The target was 4-carboxymuconolactone decarboxylase from Actinomycetota.

Target sequence: MTEPSDELRRRGLERMAEVYGFEFQDGAGDFWRYTTDHLFADIWNRPGLSTRDRRLMIIGLLAATGTIDVLGIQLPAAYKNGELDEDELREIVIFLSHYVGWPTGAKLNTLVEEVIGRGR

Starting nanobody, numbered sequentially along the chain: EVQLVESGGGLVQPGGSLTLSCAASGFRIIYNIMAWYRQAPGKKRELVAGIVTAGFTYYDDSVKGRFTISRDNAKNSVYLQMNSLRAEDTAVYYCARAWSWGSIDDVDVWGQGTLVTVSS

Predicted structure:
Amino acid sequence: MTEPSDELRRRGLERMAEVYGFEFQDGAGDFWRYTTDHLFADIWNRPGLSTRDRRLMIIGLLAATGTIDVLGIQLPAAYKNGELDEDELREIVIFLSHYVGWPTGAKLNTLVEEVIGRGR
Amino acid sequence: EVQLVESGGGLVQPGGSLTLSCAASGFRIIYNIMAWYRQAPGKKRELVAGIVTAGFTYYDDSVKGRFTISRDNAKNSVYLQMNSLRAEDTAVYYCARAWSWGSIDDVDVWGQGTLVTVSS
């Protein structure tokens, strides 16, 4: 009884949960459909880059755009999944602060140190 | 010290409303997954609702449309507005901080719980 679109949606939601570290309830609308059925079901599953590689690219992008609320999802997920450890997270703060500026770097540092504190 | 303190439980008639509050200390709720769980007599502790930074929320099907999870970042507090209460909602309600809401094992901080009794 599962249609191909239902299988894509299921795969996309499963991949979102793996990437973000929490289960998403299904949503409606075209943006959600492209997010689940394509971005996560296909693009995040392409073999050319690891999840960690894609994560690092996204962290850099979010820091550069000042999208701190989404970094609050990405950083704990990377840590819990074992993609990035404490030392690597701190290196990311130092490196990105030099590119995005110290005010944004300070916010990034606050997030990283909170995540590390939880993990101890 | 990391702490979660619930309040607002009590006795209410079917169809009534309650607001549960959870005050957090020792960390900032804005960058964390926060959730409400409940445990009815003789049952396992179950996820009721969750909220994460960026505004994503989760609701168990049994409470969707009746309960609303929210947060006040300035007060560092999470709320559960419970409307149209039913006898089946009788339980001890727990505030939680978690790495994920997909598994209870991913909860890293529990509150002490607040009893909600829905009875004539």
């Amino acid at each position: 009884m599962t249609e191909p679109s239902d299988e894509l949606r299921r795969r996309g939601l499963e991949r979102m949960a793996e990437v973000y570290g929490f289960e998403f309830q299904d949503g409606a609308g075209d943006f959600w459909r492209y997010t689940t059925d394509h971005l996560f079901a296909d693009i995040w599953n392409r073999p050319g880059l690891s999840t960690r590689d894609r994560r690092l690219m996204i962290i850099g992008l979010l820091a550069a755009t000042g999208t701190i609320d989404v970094l609050g999802i990405q950083l704990p997920a990377a840590y819990k999944n074992g993609e990035l450890d404490e030392d690597e997270l701190r290196e990311i703060v130092i490196f990105l602060s030099h590119y995005v500026g110290w005010p944004t770097g300070a916010k990034l540092n606050t997030l990283v140190e909170e995540v590390i504190g939880r993990g101890r | 010290e990391v702490q979660l303190v619930e309040s607002g439980g009590g006795l209410v008639q079917p169809g009534g409303s309650l607001t549960l509050s959870c005050a957090a200390s020792g960390f900032r709720i804005i960058y964390n997954i926060m959730a409400w769980y409940r445990q009815a007599p003789g049952k396992k502790r179950e996820l009721v609702a969750g909220i994460v930074t960026a505004g994503f929320t989760y609701y168990d099907d049994s409470v969707k449309g009746r309960f609303t999870i929210s947060r006040d970042n300035a007060k560092n507090s999470v709320y559960l507005q419970m409307n149209s209460l039913r006898a089946e909602d009788t339980a001890v309600y727990y505030c939680a901080r978690a790495w994920s809401w997909g598994s209870i094992d991913d909860v890293d901080v529990w509150g002490q719980g607040t009893l909600v009794t829905v009875s004539s």

All structures and binding outcomes here were computed predictions, and none was measured in an experiment.

The first variant changed the binder's F to G at position 27 and S to Y at position 100, and it ranked far worse than the starting design. F27, in CDR1, had only grazed target E114, while S100, in CDR3, had hydrogen bonded to the backbone of target G21. The variant could not be placed reliably on the target. Glycine may have loosened CDR1, or tyrosine may have been too bulky, but the effects could not be separated. The starting design remained the incumbent, the best so far.

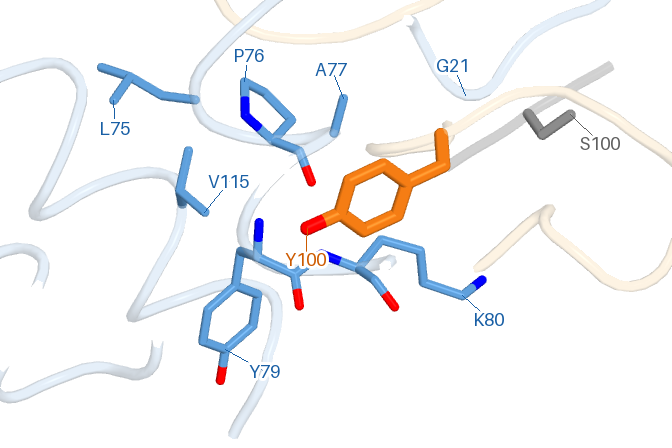
S to Y at position 100, overlaid on the earlier pose near target G21, P76, Y79 and K80, with the old side chain gray, the new one orange and target residues blue. Each close-up shows one of several predicted models, with close polar atoms joined by dashes; some don't hold up in repeat predictions, and the text doesn't count them.

With R to K at position 28 and D to N at position 106, predicted binding was much weaker. Binder R28 had made a backbone hydrogen bond to target E114, and D106 in CDR3 had formed a salt bridge with target K80. No trustworthy pose emerged. Lysine kept its position's charge while asparagine removed one, making the salt bridge a plausible but unproven cause.

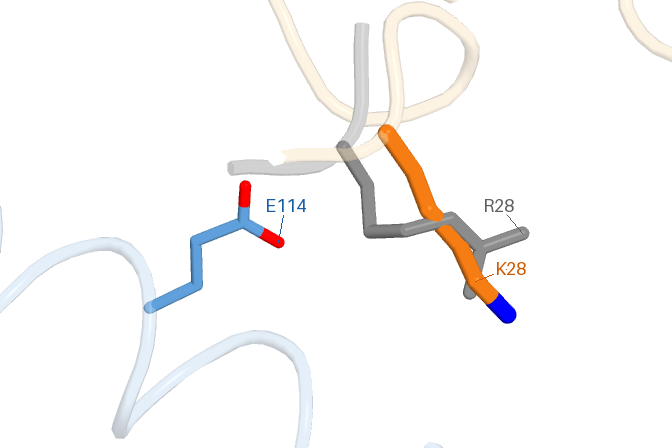
R to K at position 28, beside target E114.

Changing Y to S at position 31 left the ranking about the same. The CDR1 tyrosine had rested against target I68 and L111. Serine instead hydrogen bonded to target E114, while binder N32 lost its own bond to that residue. The new polar contact may have offset the losses, but the mutation was not kept.

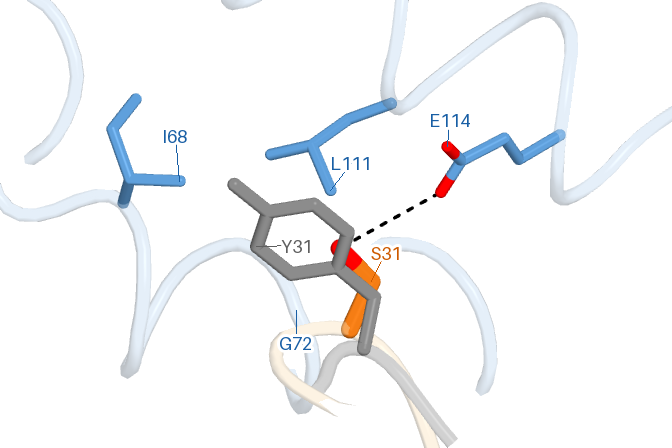
Y to S at position 31, among target I68, G72, L111 and E114.

Next door, N to W at position 32 ranked far worse. The binder's asparagine had hydrogen bonded to both E114 and R118 of the target, and with tryptophan the binding mode became uncertain. A compact amide can donate and accept hydrogen bonds at once, a role that the large indole probably could not fill.

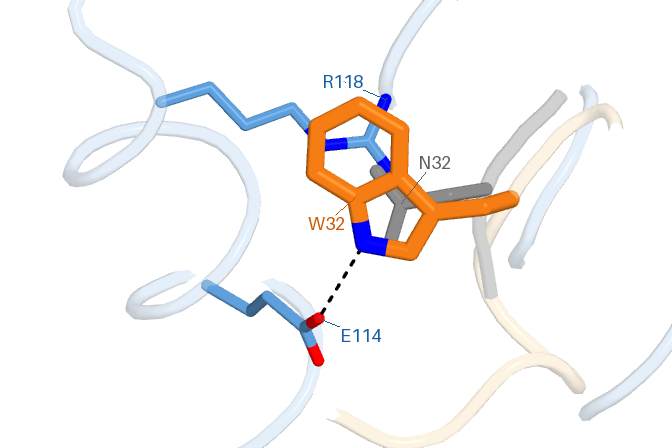
N to W at position 32, with target E114 and R118.

Two CDR3 mutations, R to P at position 97 and W to Y at position 99, sharply weakened predicted binding. Binder R97 had lain against target R118 despite their shared charge, and W99 had spread across target P76, Y79, K80, V115 and R118. The new contacts could not be assigned reliably. Proline might have distorted the loop, or the smaller ring might have covered this broad patch poorly.

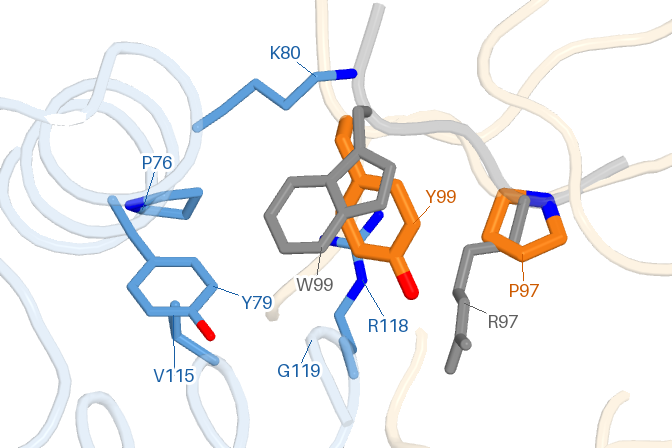
R to P at position 97 and W to Y at position 99, overlaid on the earlier pose near target P76, Y79, K80, V115 and R118.

The variant with G to D at position 102 ranked better and became the incumbent. This CDR3 glycine had made no consistent contact. Aspartate lay against target F22 and E23 and hydrogen bonded to the E23 backbone. It also brought two negative charges close together, but the added hold on this target loop apparently outweighed the repulsion. Replacing a flexible glycine may also have steadied CDR3.

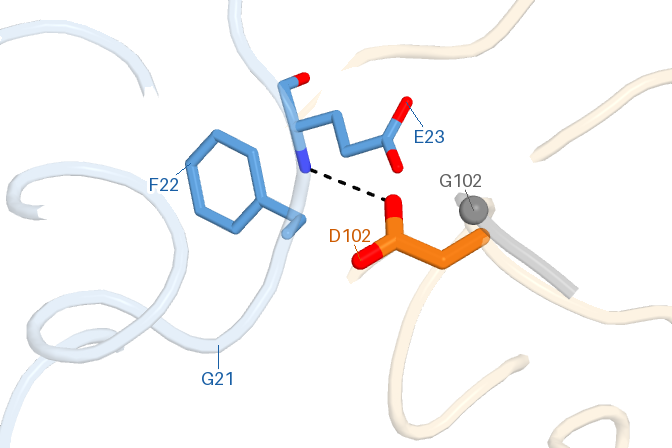
G to D at position 102, alongside target G21, F22 and E23.

In CDR2, Y to K at position 58 made little difference to predicted binding, and the incumbent stood. Both side chains leaned on target Q25, which suggested that this contact did not require an aromatic ring.

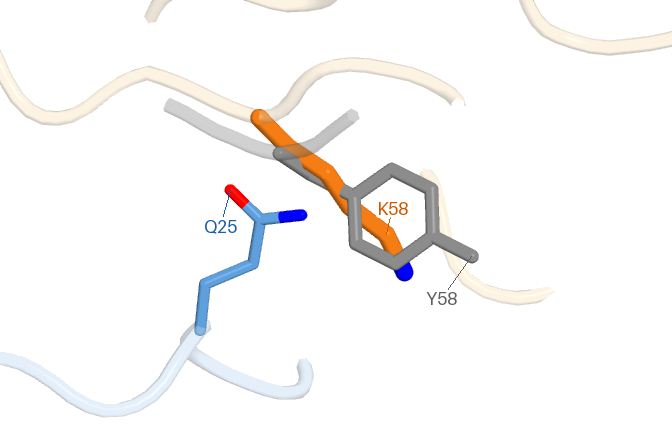
Y to K at position 58, next to target Q25.

Pairing R to Q at position 28 with Y to R at position 58 gave a variant that ranked level with the incumbent and was set aside. In the incumbent, binder R28 formed a salt bridge with target E114, which glutamine scarcely reached. Binder R58 kept the contact with target Q25 and added a salt bridge to target E23. The gain may have cancelled the loss, or neither bridge may have mattered much.

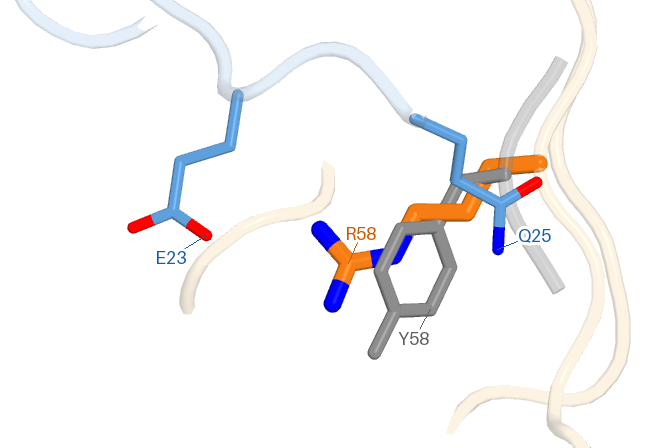
Y to R at position 58, with target E23 and Q25.

Predicted binding became far weaker with A to E at position 98. The CDR3 alanine had made a backbone hydrogen bond to target R118, and the variant had no dependable pose. Glutamate near arginine looks attractive, but a backbone contact does not imply room for a longer side chain. Crowding or burial of the charge was a possible explanation.

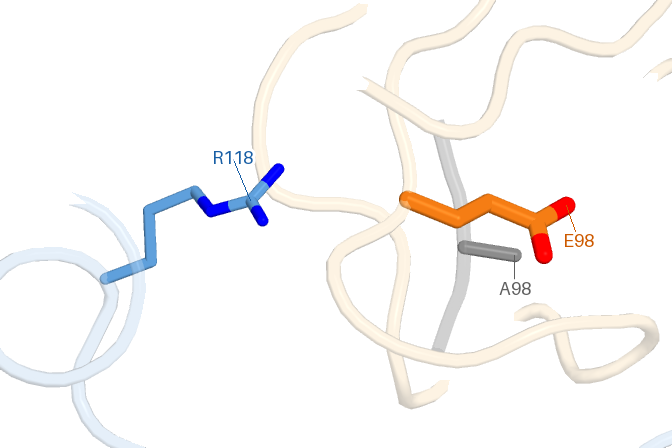
A to E at position 98, near target R118.

Y to H at position 31, together with A to W at position 98, also ranked far worse. Binder Y31 had covered target I68 and L111, and A98 had bonded to target R118, but the new complex was too uncertain to read. Since position 31 had tolerated serine and position 98 had rejected glutamate, bulk at 98 was the likelier cause, although neither mutation was tested alone.

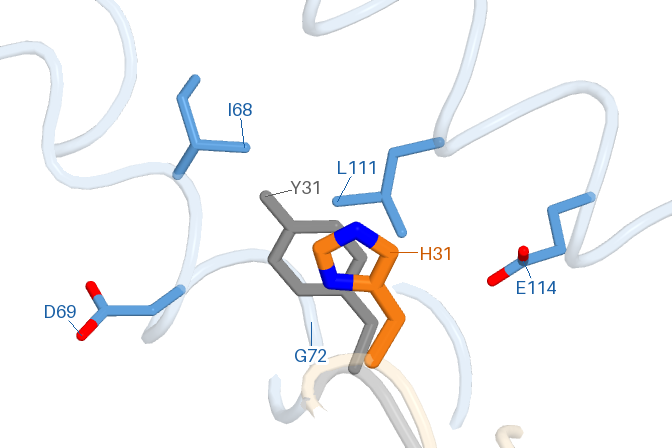
Y to H at position 31, overlaid on the earlier pose among target I68, D69, G72, L111 and E114.

The ranking held steady with F to Y at position 27 and Y to A at position 58, and neither was adopted. Binder position 27 went from brushing target E114 to having no stable contact. Alanine at 58 still met target Q25, while binder S100 lost its hydrogen bond to target G21. Position 58 thus appeared to accept very different side chains.

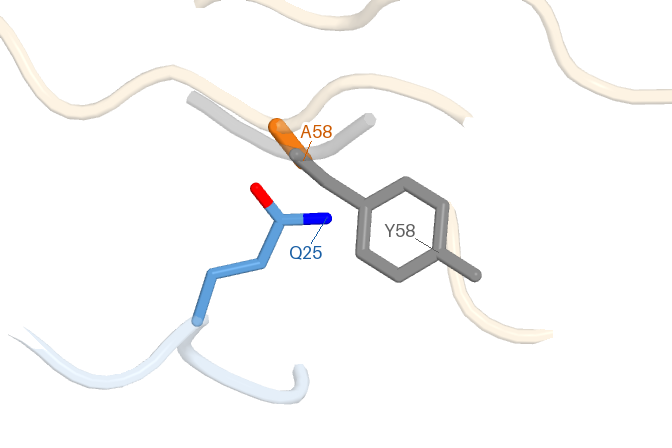
Y to A at position 58, beside target Q25.

Y to F at position 59 left predicted binding essentially unchanged, so the tyrosine stayed. Both versions of this CDR2 residue made a backbone hydrogen bond to target Q25, a contact that did not need the side-chain hydroxyl.

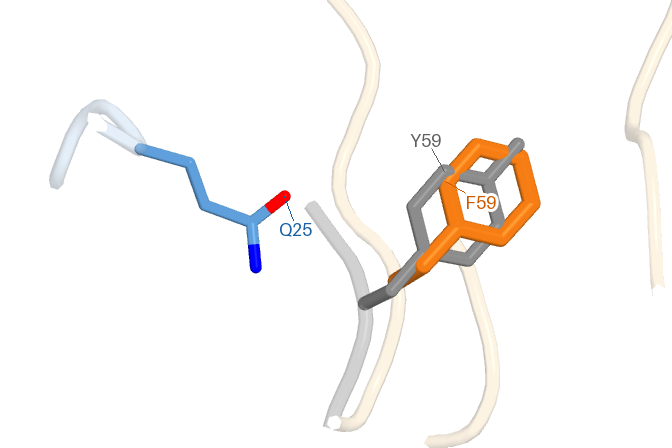
Y to F at position 59, with target Q25.

A variant combining A to L at position 54 with T to I at position 57 ranked better, and both CDR2 mutations were carried forward. Binder A54 had only skimmed target I73, whereas leucine settled against target V70. Position 57 stayed at the fringe of target Q25. Elsewhere, binder I30 gained contact with target D69, binder T53 hydrogen bonded to that same aspartate, and binder F56 reached target Y20, although S100 lost its bond to target G21. Fuller hydrophobic coverage of the target helix by leucine was a reasonable inference, but an effect of isoleucine on loop shape could not be excluded.

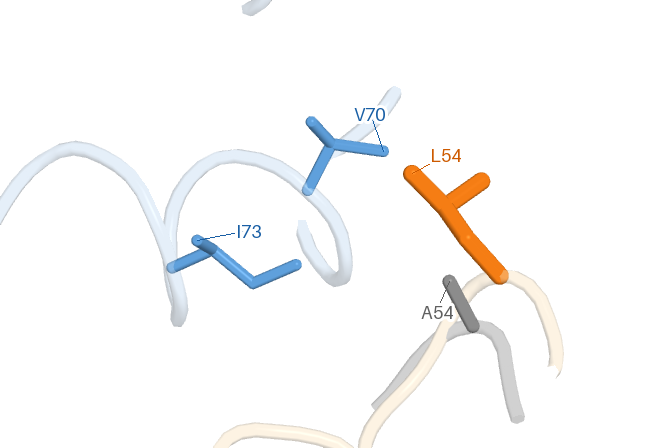
A to L at position 54, near target V70 and I73.

R to T at position 28 ranked about even with this new incumbent and was not retained. Arginine and threonine each made only glancing contact with target E114, consistent with a minor role for this CDR1 side chain.

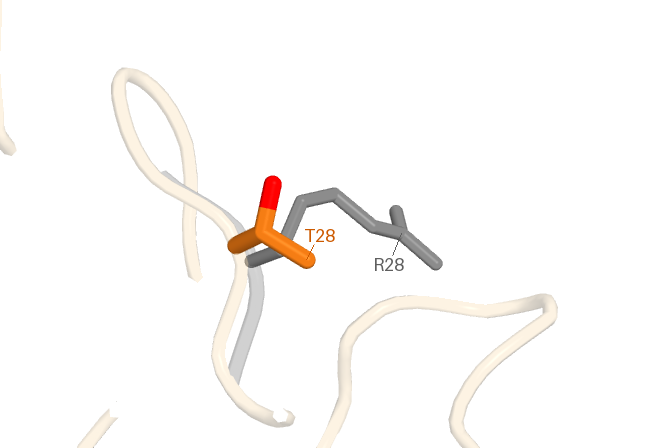
R to T at position 28, with no target residue near enough to be drawn.

Introducing S to H at position 100 and D to Y at position 108 made predicted binding much weaker. In the incumbent's CDR3, S100 sat against target F22 and D108 formed a salt bridge with target R118. The variant found no convincing placement. Losing the negative charge could have been responsible, as could fitting a ring into the space of a serine.

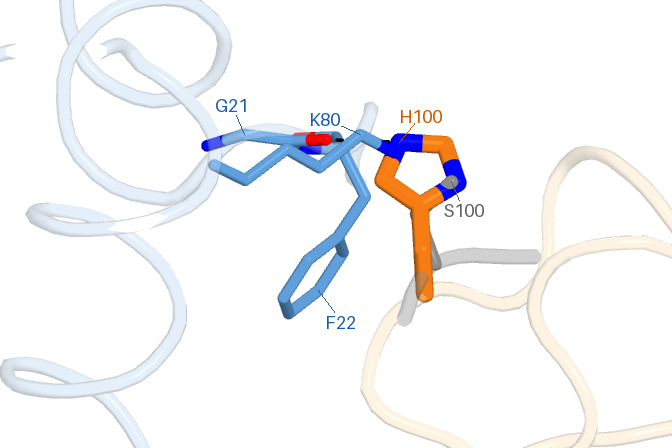
S to H at position 100, with target G21, F22 and K80.

The combination of T to M at position 53 and A to E at position 98 ranked far worse. Binder T53 had touched target D69 and I73 and hydrogen bonded to the former, while A98 had made its backbone bond to target R118. No reliable structure showed what replaced these contacts. Glutamate at 98 had already been damaging alone, so the result said little about methionine.

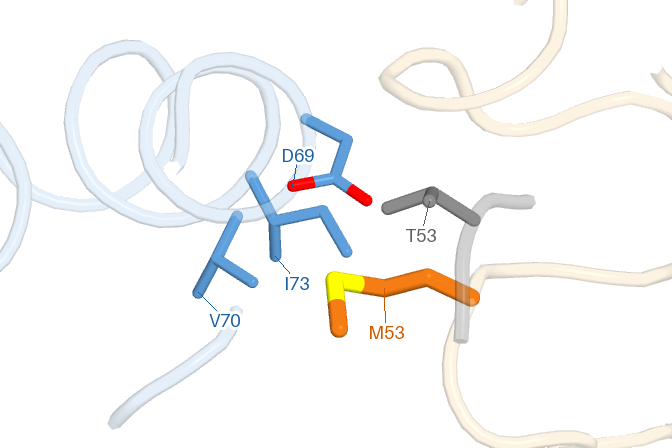
T to M at position 53, among target D69, V70 and I73.

With W to N at position 101, predicted binding was weaker. Like tryptophan, the CDR3 asparagine contacted target F22 and hydrogen bonded to the backbone of target E23, and it also rested against E23. Farther away, binder Y31 and Y58 gained contacts with target G72 and F22, respectively. However, binder I30 lost its contact with target D69, and binder N32 and T53 lost their hydrogen bonds to target E114 and D69. The large ring may therefore have helped to seat the whole nanobody.

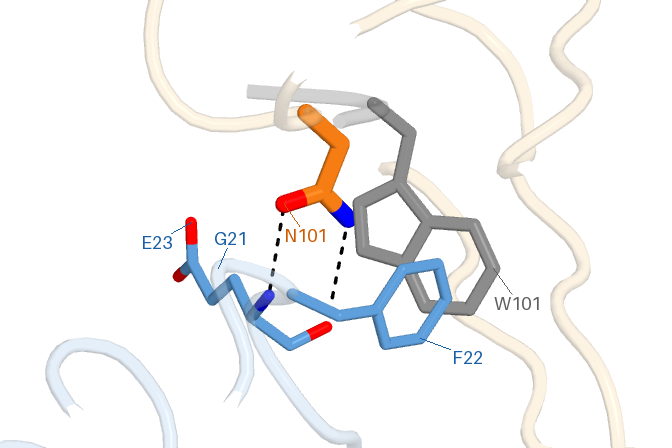
W to N at position 101, alongside target G21, F22 and E23.

Trimming T to A at position 53 hardly moved the ranking, and the incumbent kept its threonine. Alanine gave up the hydrogen bond to target D69 but still lay against target D69 and I73. That bond apparently contributed little, perhaps because polar groups must give up bonds to water before they can pair.

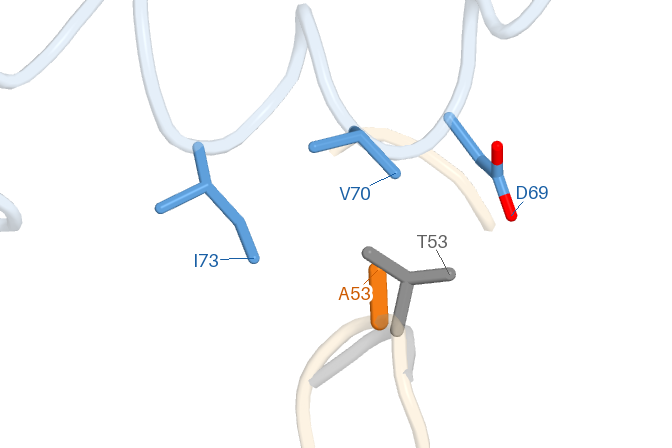
T to A at position 53, with target D69, V70 and I73.

I to L at position 33 strengthened predicted binding, and the variant became the incumbent. Both CDR1 side chains pressed against target F22, and binder L54 now reached target I73 as well. Leucine has the same size as isoleucine but branches farther from the backbone, which may have allowed a closer fit. The contacts at position 33 alone did not explain the gain.

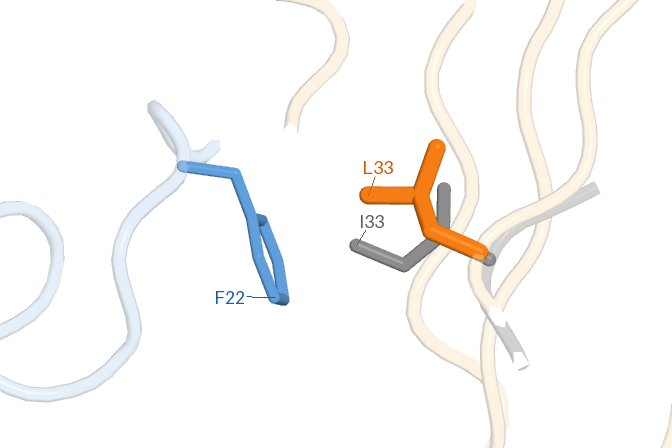
I to L at position 33, beside target F22.

That variant was the best overall and ranked far better than the start, with a confidently predicted interface. It carried I to L at position 33, A to L at position 54, T to I at position 57 and G to D at position 102.

Final sequence: EVQLVESGGGLVQPGGSLTLSCAASGFRIIYNLMAWYRQAPGKKRELVAGIVTLGFIYYDDSVKGRFTISRDNAKNSVYLQMNSLRAEDTAVYYCARAWSWDSIDDVDVWGQGTLVTVSS

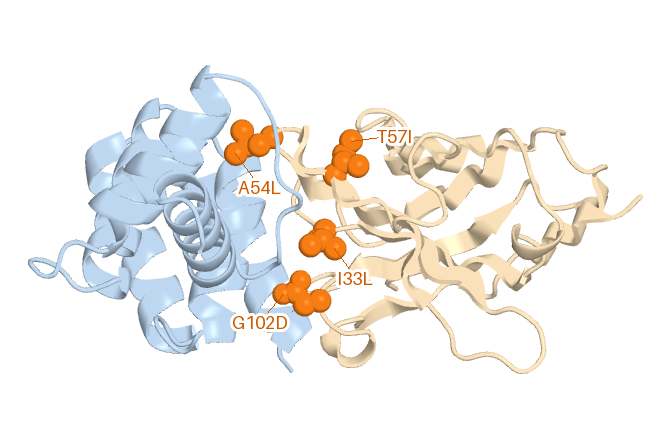
The whole final complex, with the target pale blue, the binder pale orange and side chains that differ from the start as orange spheres.

Taken together, the predictions favored a binder that covered three parts of this target. At the target loop around F22 and E23, they preferred leucine at binder position 33, tryptophan at 101 and aspartate at 102, combining nonpolar packing with hydrogen bonds to the target backbone. Along the helical target residues D69, V70 and I73, the best design used binder V52, L54 and F56 for hydrophobic contact, although L54 was only ever tested together with I57. A small threonine or alanine served at 53. Around target E114 and R118, the favored arrangement had a hydrogen-bonding asparagine at binder position 32, a small alanine at 98 and an acidic residue at 108, with the broad ring of W99 extending toward target P76 and Y79. The evidence for positions 99 and 108 came only from contacts and paired mutations.

The predictions argued against tryptophan at binder position 32, glutamate at 98 and asparagine at 101. Paired mutations gave less certain warnings against rings at 98 or 100, glycine at 27, proline at 97 and removal of the charges at 106 or 108. Binder positions 28, 31, 58 and 59 tolerated some substitutions without benefit. Predicted gains came with closer packing and a hydrogen bond to the target backbone, while placing an opposite charge near a target residue was not enough in the variants tried.